Side-chain edits in a minibinder against a DUF2267 protein

The target is a DUF2267 domain-containing protein from Nostocales.

Target sequence: MEYEQFLDAASQLPFIPDRETADAAVKAVLGILASKLDEEQAHQLTDNLPEPLNYQRLHSHQARKLPISADEYIAVICEQFKLDDIQASELIQETLRVTKEAVKDKIQELTSRLPADWSALIEAA

Starting minibinder sequence: GEAEFARIAQRELEEMLELYNRAKAAGDSDLGKRVAKLVVEFIKSRSRARRRGAFAPGRRILGRLYLRAVRLLRRRLQ

Co-folded model of the target and the binder:
Amino acid sequence: MEYEQFLDAASQLPFIPDRETADAAVKAVLGILASKLDEEQAHQLTDNLPEPLNYQRLHSHQARKLPISADEYIAVICEQFKLDDIQASELIQETLRVTKEAVKDKIQELTSRLPADWSALIEAA
Amino acid sequence: GEAEFARIAQRELEEMLELYNRAKAAGDSDLGKRVAKLVVEFIKSRSRARRRGAFAPGRRILGRLYLRAVRLLRRRLQ
Repeated sequence: MEYEQFLDAASQLPFIPDRETADAAVKAVLGILASKLDEEQAHQLTDNLPEPLNYQRLHSHQARKLPISADEYIAVICEQFKLDDIQASELIQETLRVTKEAVKDKIQELTSRLPADWSALIEAA
Repeated sequence: GEAEFARIAQRELEEMLELYNRAKAAGDSDLGKRVAKLVVEFIKSRSRARRRGAFAPGRRILGRLYLRAVRLLRRRLQ
């Protein structure tokens, strides 16, 4: 799985205007997901992802480690990228879809310790 | 008002998540995915209604999505 496939997926959305925005969006979506995972699960995620989506970038280096709900996840993406809730949800879902393709069977273990709202969000993607 | 909408919406979300957890516990991955998609639609509808001043079509959507999840579980668990 190449990083270009993540950028292509985000860029196909009509409200993502360029690849610089797609790059920022993919990193934001996955950085927040990684912040919900424990260290072992974050390594399982990032070991299957292409550069620049590595453990150092996505886990332990988040500016804030807040316990957030899936609803707040959507809200953070809305605010950061000036999207409405439908658009932010589509961006999150599309990025998670490609992530699931990259991690394949390991997605079940990655979601095993997440709250139900997060697990549903990932499973729906 | 807005506070009442938020309380009702949170209760409905919690009930849908319980239905999702029941599908997972039953080991029915297809049902789990179908209920999960309804949960996501519910979250999207709640967020939109909250931002637009809450109390028109959003309440109907919330109840409708919950009922769909219940009907899916009933068909699978008979």

Every structure and outcome described here comes from computation, so the comparisons reflect predicted interfaces and not measured affinities.

The first variant carries p.Tyr20Leu in the binder's first helix and is expected to bind about as well as the start. Tyrosine lies against target Ser119, Ala120 and Glu123 and forms a hydrogen bond with Glu123, whereas leucine keeps only the Ala120 contact. The ring and its hydrogen bond therefore seem dispensable in this setting. The start remains the running best.

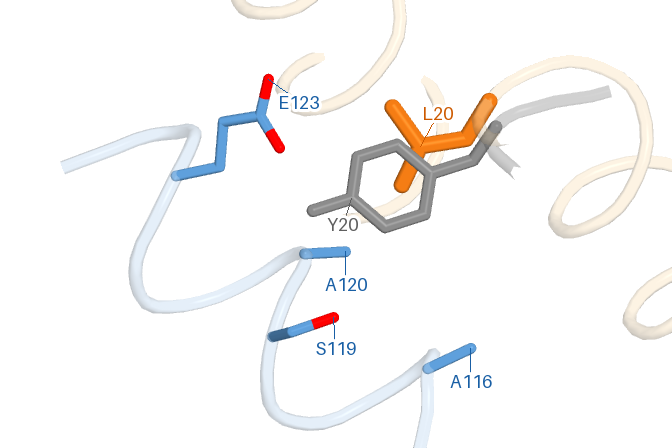
The binder edit p.Tyr20Leu, with the old side chain in gray, the new one in orange, and target Ala116, Ser119, Ala120 and Glu123 in blue. These views use one predicted model apiece and draw its polar contacts as dashes; the discussion ignores those that don't recur across predictions.

With p.Lys33Gln, in the binder's second helix, predicted binding is essentially unchanged. Lysine puts a positive charge near target Lys100, while neutral glutamine rests against target Glu123 and makes a backbone hydrogen bond with it. Removing a like-charge pairing can help an interface, but this one apparently costs little. The edit is not kept.

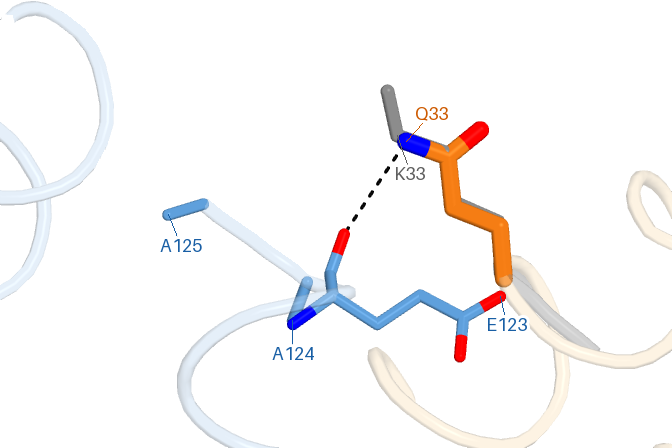
The edit p.Lys33Gln beside target Glu123, Ala124 and Ala125.

The edit p.Lys24Ser, in the first helix, is expected to make neither a stronger nor a weaker binder. Lysine only grazes target Ser119, and serine only grazes target Glu123, suggesting a peripheral position with little direct contact at stake. The start stays in place.

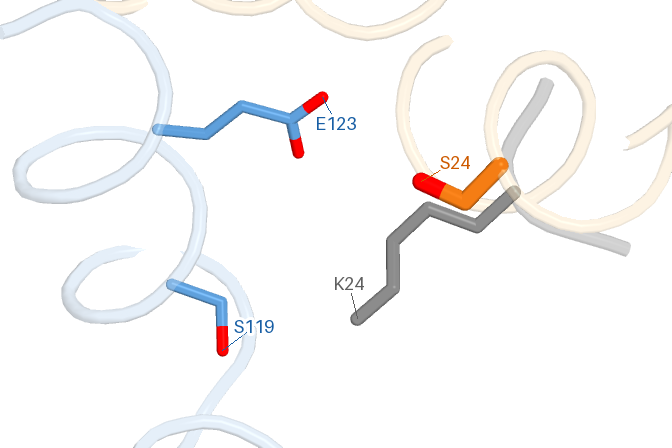
The edit p.Lys24Ser with target Ser119 and Glu123.

A variant with p.Ala36Pro, in the second helix, is expected to be a weaker binder. Proline sits against target Ala120, Glu123 and Ala124 just as alanine does, and binder Ser47 even gains a hydrogen bond to target Asp85, so the contacts do not explain the decline. Backbone strain is a plausible cause, since proline lacks the amide hydrogen that helps hold a helix together. Alanine is retained.

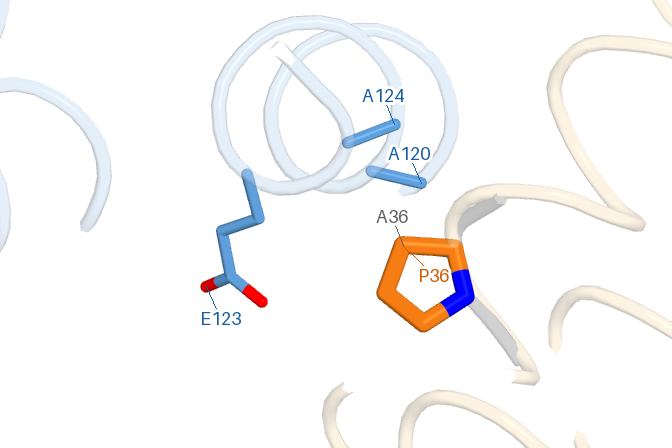
The edit p.Ala36Pro facing target Ala120, Glu123 and Ala124.

At the same position, p.Ala36Val is expected to give a much weaker binder and is set aside. The variant cannot be placed reliably on the target, leaving no new contacts to interpret. Alanine's methyl group meets target Ala120, Glu123 and Ala124, and valine, which branches close to the backbone, may not fit where the helices approach each other.

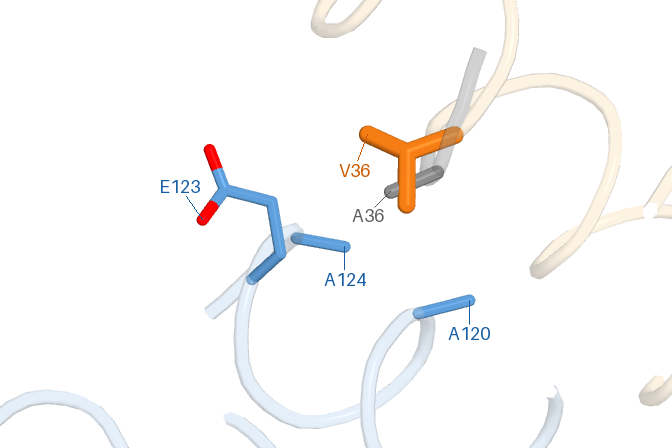
The edit p.Ala36Val with target Ala120, Glu123 and Ala124.

Further along the second helix, p.Ser47Arg is expected to produce a stronger binder. The short serine hardly reaches target Asp71 and Asp85. Arginine forms salt bridges with both, donates a hydrogen bond to the Asp71 backbone and lies along target Ile74 and Ala75. A long chain with a positive tip seems well matched to this nonpolar patch flanked by acids. Although binder Arg48 loses a backbone hydrogen bond with target Asp85, this variant becomes the running best.

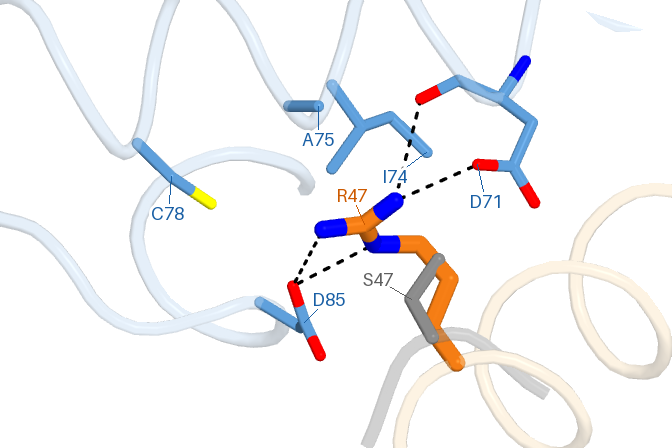
The edit p.Ser47Arg among target Asp71, Ile74, Ala75, Cys78 and Asp85.

Built on that design, the p.Ile43Pro variant is expected to be a weaker binder and is dropped. Isoleucine, in the second helix, leans on target Asp71, but with proline the binder shifts and the position merely brushes target Asp85 and Ile86. Binder Lys44 gains a salt bridge to target Glu90, while target Asp71 loses its salt bridge with binder Arg46 and its backbone hydrogen bond from binder Arg47. Proline may distort the helix that presents those arginines.

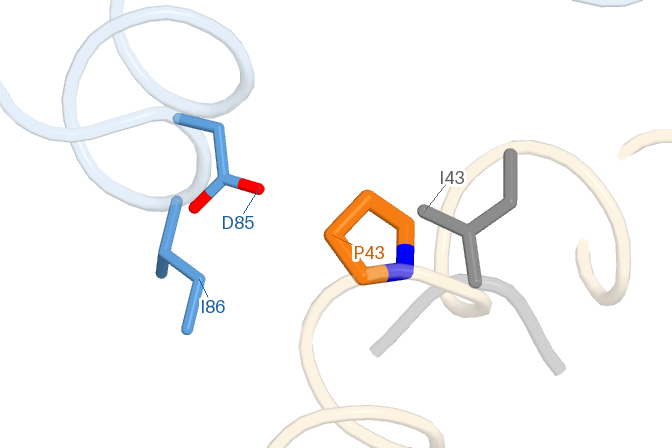
The edit p.Ile43Pro near target Asp85 and Ile86, with the earlier binder superimposed on the variant's pose.

The edit p.Ala36Phe is expected to yield a far weaker binder than the running best. No dependable arrangement of the complex emerges. The aromatic ring is probably too large for the space that alanine occupies against target Ala120, Glu123 and Ala124, and the edit is discarded.

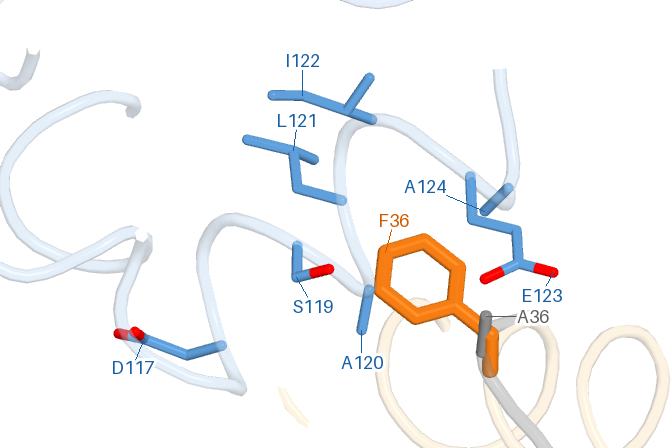
The p.Ala36Phe variant overlaid on the earlier design's pose, with target Asp117 and Ser119 through Ala124.

A much weaker binder is also predicted for p.Ala36Met, so alanine stays. The variant's placement is too uncertain for its contacts to be read. Methionine is unbranched and flexible, which suggests that flexibility cannot make up for added volume next to target Ala120 and Ala124.

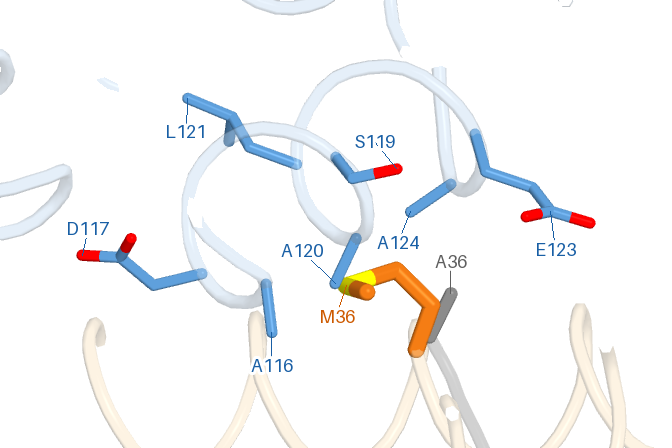
The p.Ala36Met variant overlaid on the earlier design's pose, with target residues including Ala120, Leu121, Glu123 and Ala124.

The p.Ile43Val variant is expected to be a much weaker binder and is not carried forward. Valine still touches target Asp71, as isoleucine does, but the salt bridge from binder Arg46 to that aspartate disappears. Isoleucine's extra carbon may help maintain the local geometry, as the same bridge is lost with proline. Even so, the contacts only partly explain such a large effect from a conservative edit.

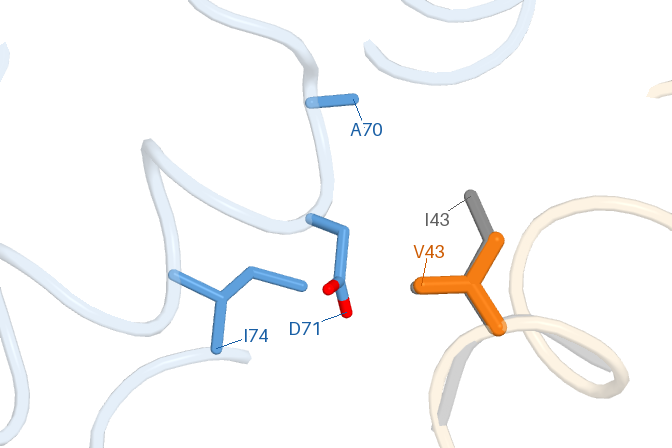
The edit p.Ile43Val beside target Ala70, Asp71 and Ile74.

Combining p.Leu17Ile in the first helix with p.Arg51Gln in the second is expected to give a weaker binder. Isoleucine preserves leucine's contacts with target Ala116 and Asp117, whereas glutamine gives up the salt bridge to target Asp85 and scarcely meets it. Binder Arg50 also loses its bridge to target Asp71. Reduced charge pairing could be responsible, but so could the altered shape at position 17. Neither edit is kept.

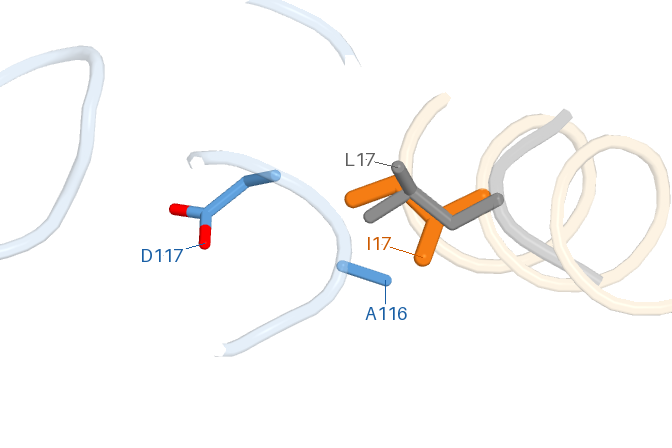
The edit p.Leu17Ile against target Ala116 and Asp117.

The pair p.Leu17Asp and p.Arg50Met is expected to make a far weaker binder, and the running best stands. There is no trustworthy model of this complex, so only the old contacts offer clues. Aspartate brings a negative charge to where leucine meets target Ala116 and the acidic Asp117, while methionine, in the second helix, cannot replace arginine's salt bridge to target Asp71. Either change, or both, might be the cause.

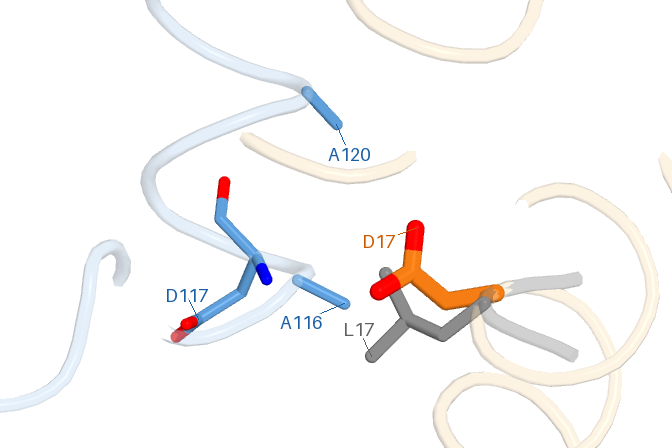
The edit p.Leu17Asp near target Ala116, Asp117 and Ala120, with the variant overlaid on the earlier design's pose.

With p.Ala36His, the design is expected to be a weaker binder. It docks differently, with histidine against target Ala116, Ser119 and Ala120 and hydrogen bonded to Ser119 and the Ala120 backbone. Alanine's contacts with target Glu123 and Ala124 are gone. The ring seems to find room only by displacing the binder, a reminder that new hydrogen bonds need not mean a better interface. The edit is left behind.

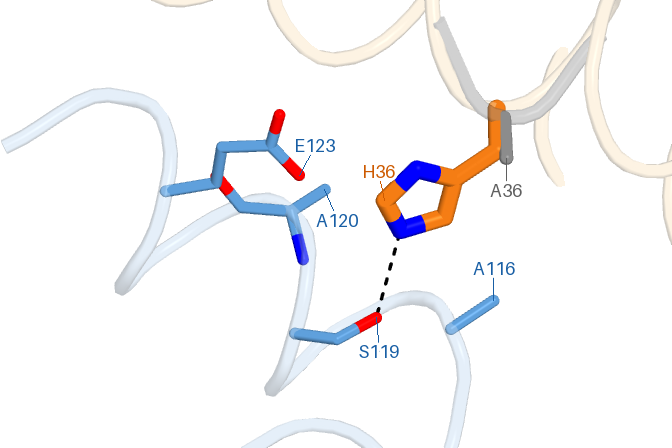
The edit p.Ala36His with target Ala116, Ser119, Ala120 and Glu123, the earlier binder being superimposed on the variant's pose.

For p.Ala36Glu, the expectation is a much weaker binder, and alanine is again retained. The modelling settles on no convincing way for this variant to dock. Glutamate adds bulk, like the other replacements at this position, and its charge may also be repelled by target Glu123, which alanine contacts directly.

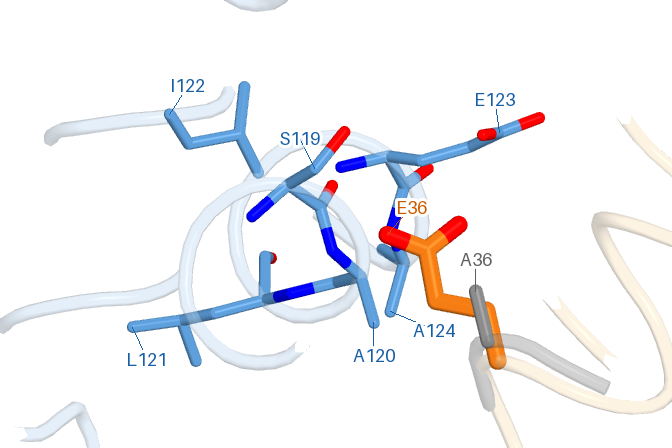
The p.Ala36Glu variant overlaid on the earlier design's pose, with target Ser119 through Ala124.

The variant combining p.Lys24Ser in the first helix with p.Leu73Val in the third is expected to be a much stronger binder. Lysine skims target Ser119 and Glu123, serine has no persistent target contact, and neither leucine nor valine at position 73 has one. Elsewhere, binder Lys33 simply returns to the vicinity of target Lys100, so the contacts leave the gain unexplained. An effect on how the binder's own helices fit together is conceivable. The serine edit alone is neutral in the starting design, but that design lacks Arg47 and the valine edit is never tested alone, so credit stays with the pair. Both enter the running best.

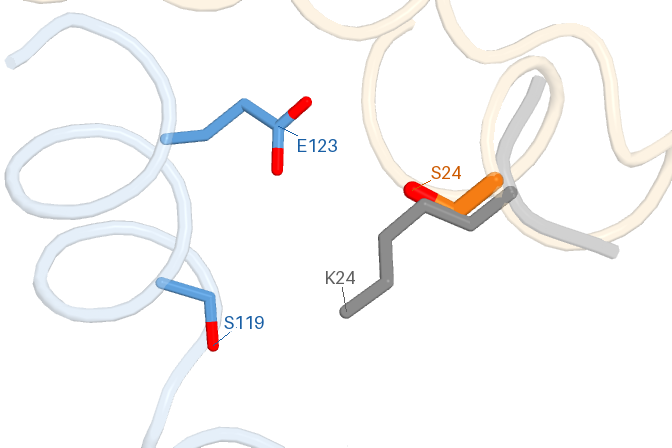
The edit p.Lys24Ser shown with target Ser119 and Glu123.

Against this new running best, p.Arg51His leaves predicted binding about level. Arginine forms a salt bridge with target Asp85, while histidine makes no lasting contact with the target. That bridge appears to be optional, perhaps because binder Arg47 also engages the same aspartate. The edit is not adopted.

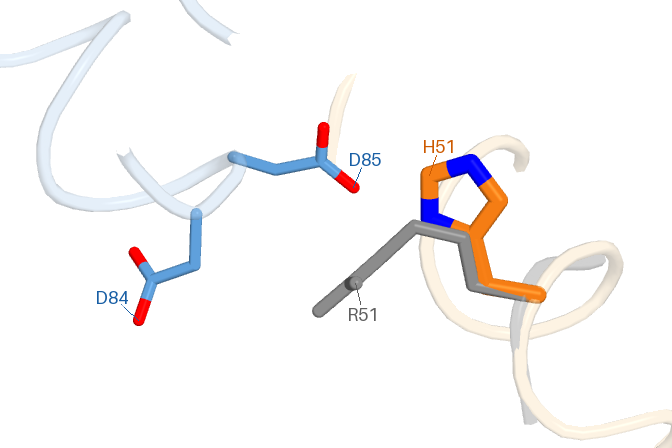
The edit p.Arg51His near target Asp84 and Asp85.

The edit p.Lys44Val, in the second helix, is expected to make a stronger binder and joins the running best. Lysine rests on target Ser89, whereas valine settles against target Asp85 and Ile86, where a compact nonpolar group plausibly suits the isoleucine. Binder Arg48 also gains contact with target Asp85, and hydrogen bonds appear from binder Tyr20 to target Ser119 and from binder Lys33 to the backbone of target Ala125. The benefit may thus include better seating along the whole interface.

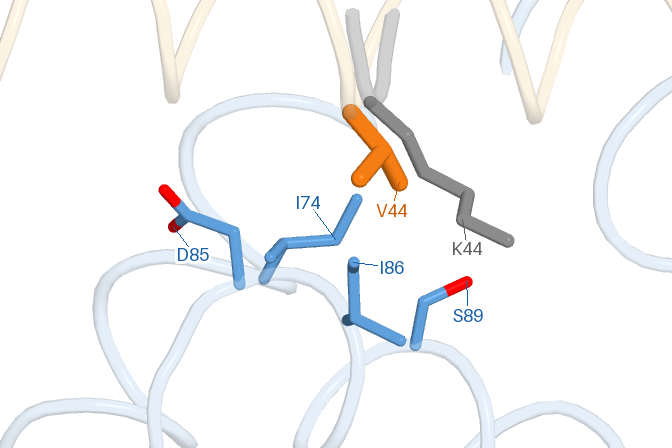
The edit p.Lys44Val among target Ile74, Asp85, Ile86 and Ser89.

Together, p.Val44Ser and p.Arg47Lys are expected to give a far weaker binder, and neither is kept. Serine makes only glancing contact with target Asp85, Ile86 and Ser89. Lysine still touches target Asp85 but, despite its positive charge, reproduces neither arginine's salt bridges nor its contacts with target Ile74 and Ala75. Binder Arg48 loses contact with target Asp85 and Ile86, and binder Arg50 loses its bridge to target Asp71. Both edits remove plausible sources of attraction, and their effects cannot be separated.

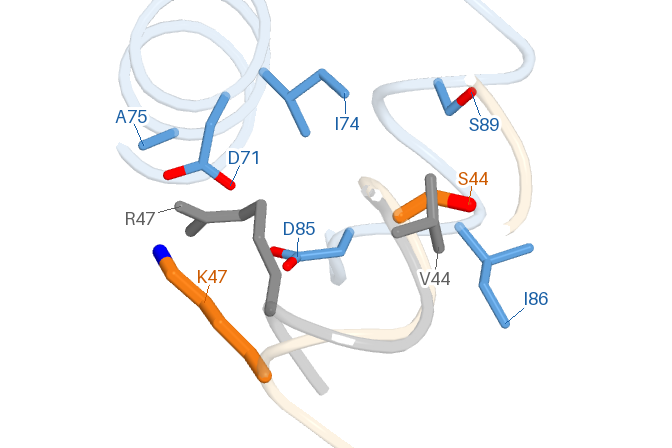
The edits p.Val44Ser and p.Arg47Lys with target Asp71, Ile74, Ala75, Asp85, Ile86 and Ser89.

The best design overall carries p.Lys24Ser, p.Lys44Val, p.Ser47Arg and p.Leu73Val. It is expected to be a much stronger binder than the start, and its interface is modelled with confidence.

Final sequence: GEAEFARIAQRELEEMLELYNRASAAGDSDLGKRVAKLVVEFIVSRRRARRRGAFAPGRRILGRLYLRAVRLVRRRLQ

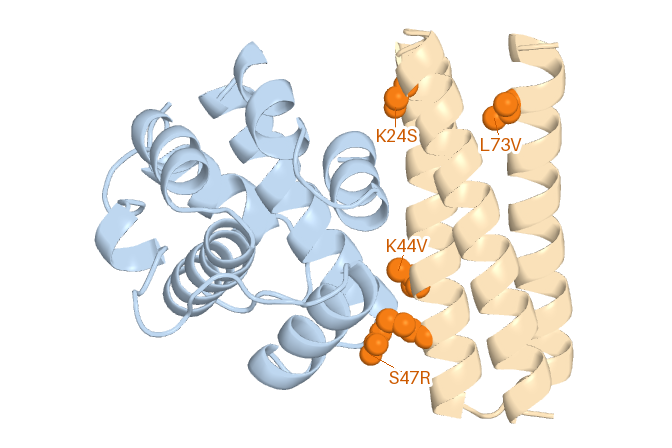
The whole final complex, with the target in pale blue, the binder in pale orange and the side chains that differ from the start as orange spheres.

Against this target, the predictions favor a binder whose second helix offers small and nonpolar side chains at one end of the interface and arginines at the other. Binder Ala36, Val39 and Val40 meet the target helix around Ala120, Leu121 and Ala124, supported by binder Leu17 and Tyr20 from the first helix. Alanine is preferred at position 36 over every alternative tried. Further along, the favored binder residues are isoleucine at 43, against target Asp71, and valine at 44, against target Asp85 and Ile86. Binder Arg47 spans those aspartates, with Arg46, Arg50 and Arg51 adding further charge pairing. Binder Ser24 and Val73 are favored as a pair, for reasons the interface does not reveal.

The predictions leave room for leucine at binder position 20, glutamine at 33 or histidine at 51. They argue against anything larger than alanine at 36, proline at 36 or 43, and shortening Ile43 to valine. On the less direct evidence of paired edits, they also discourage replacing Leu17 while removing Arg50 or Arg51, and exchanging Val44 and Arg47 for serine and lysine.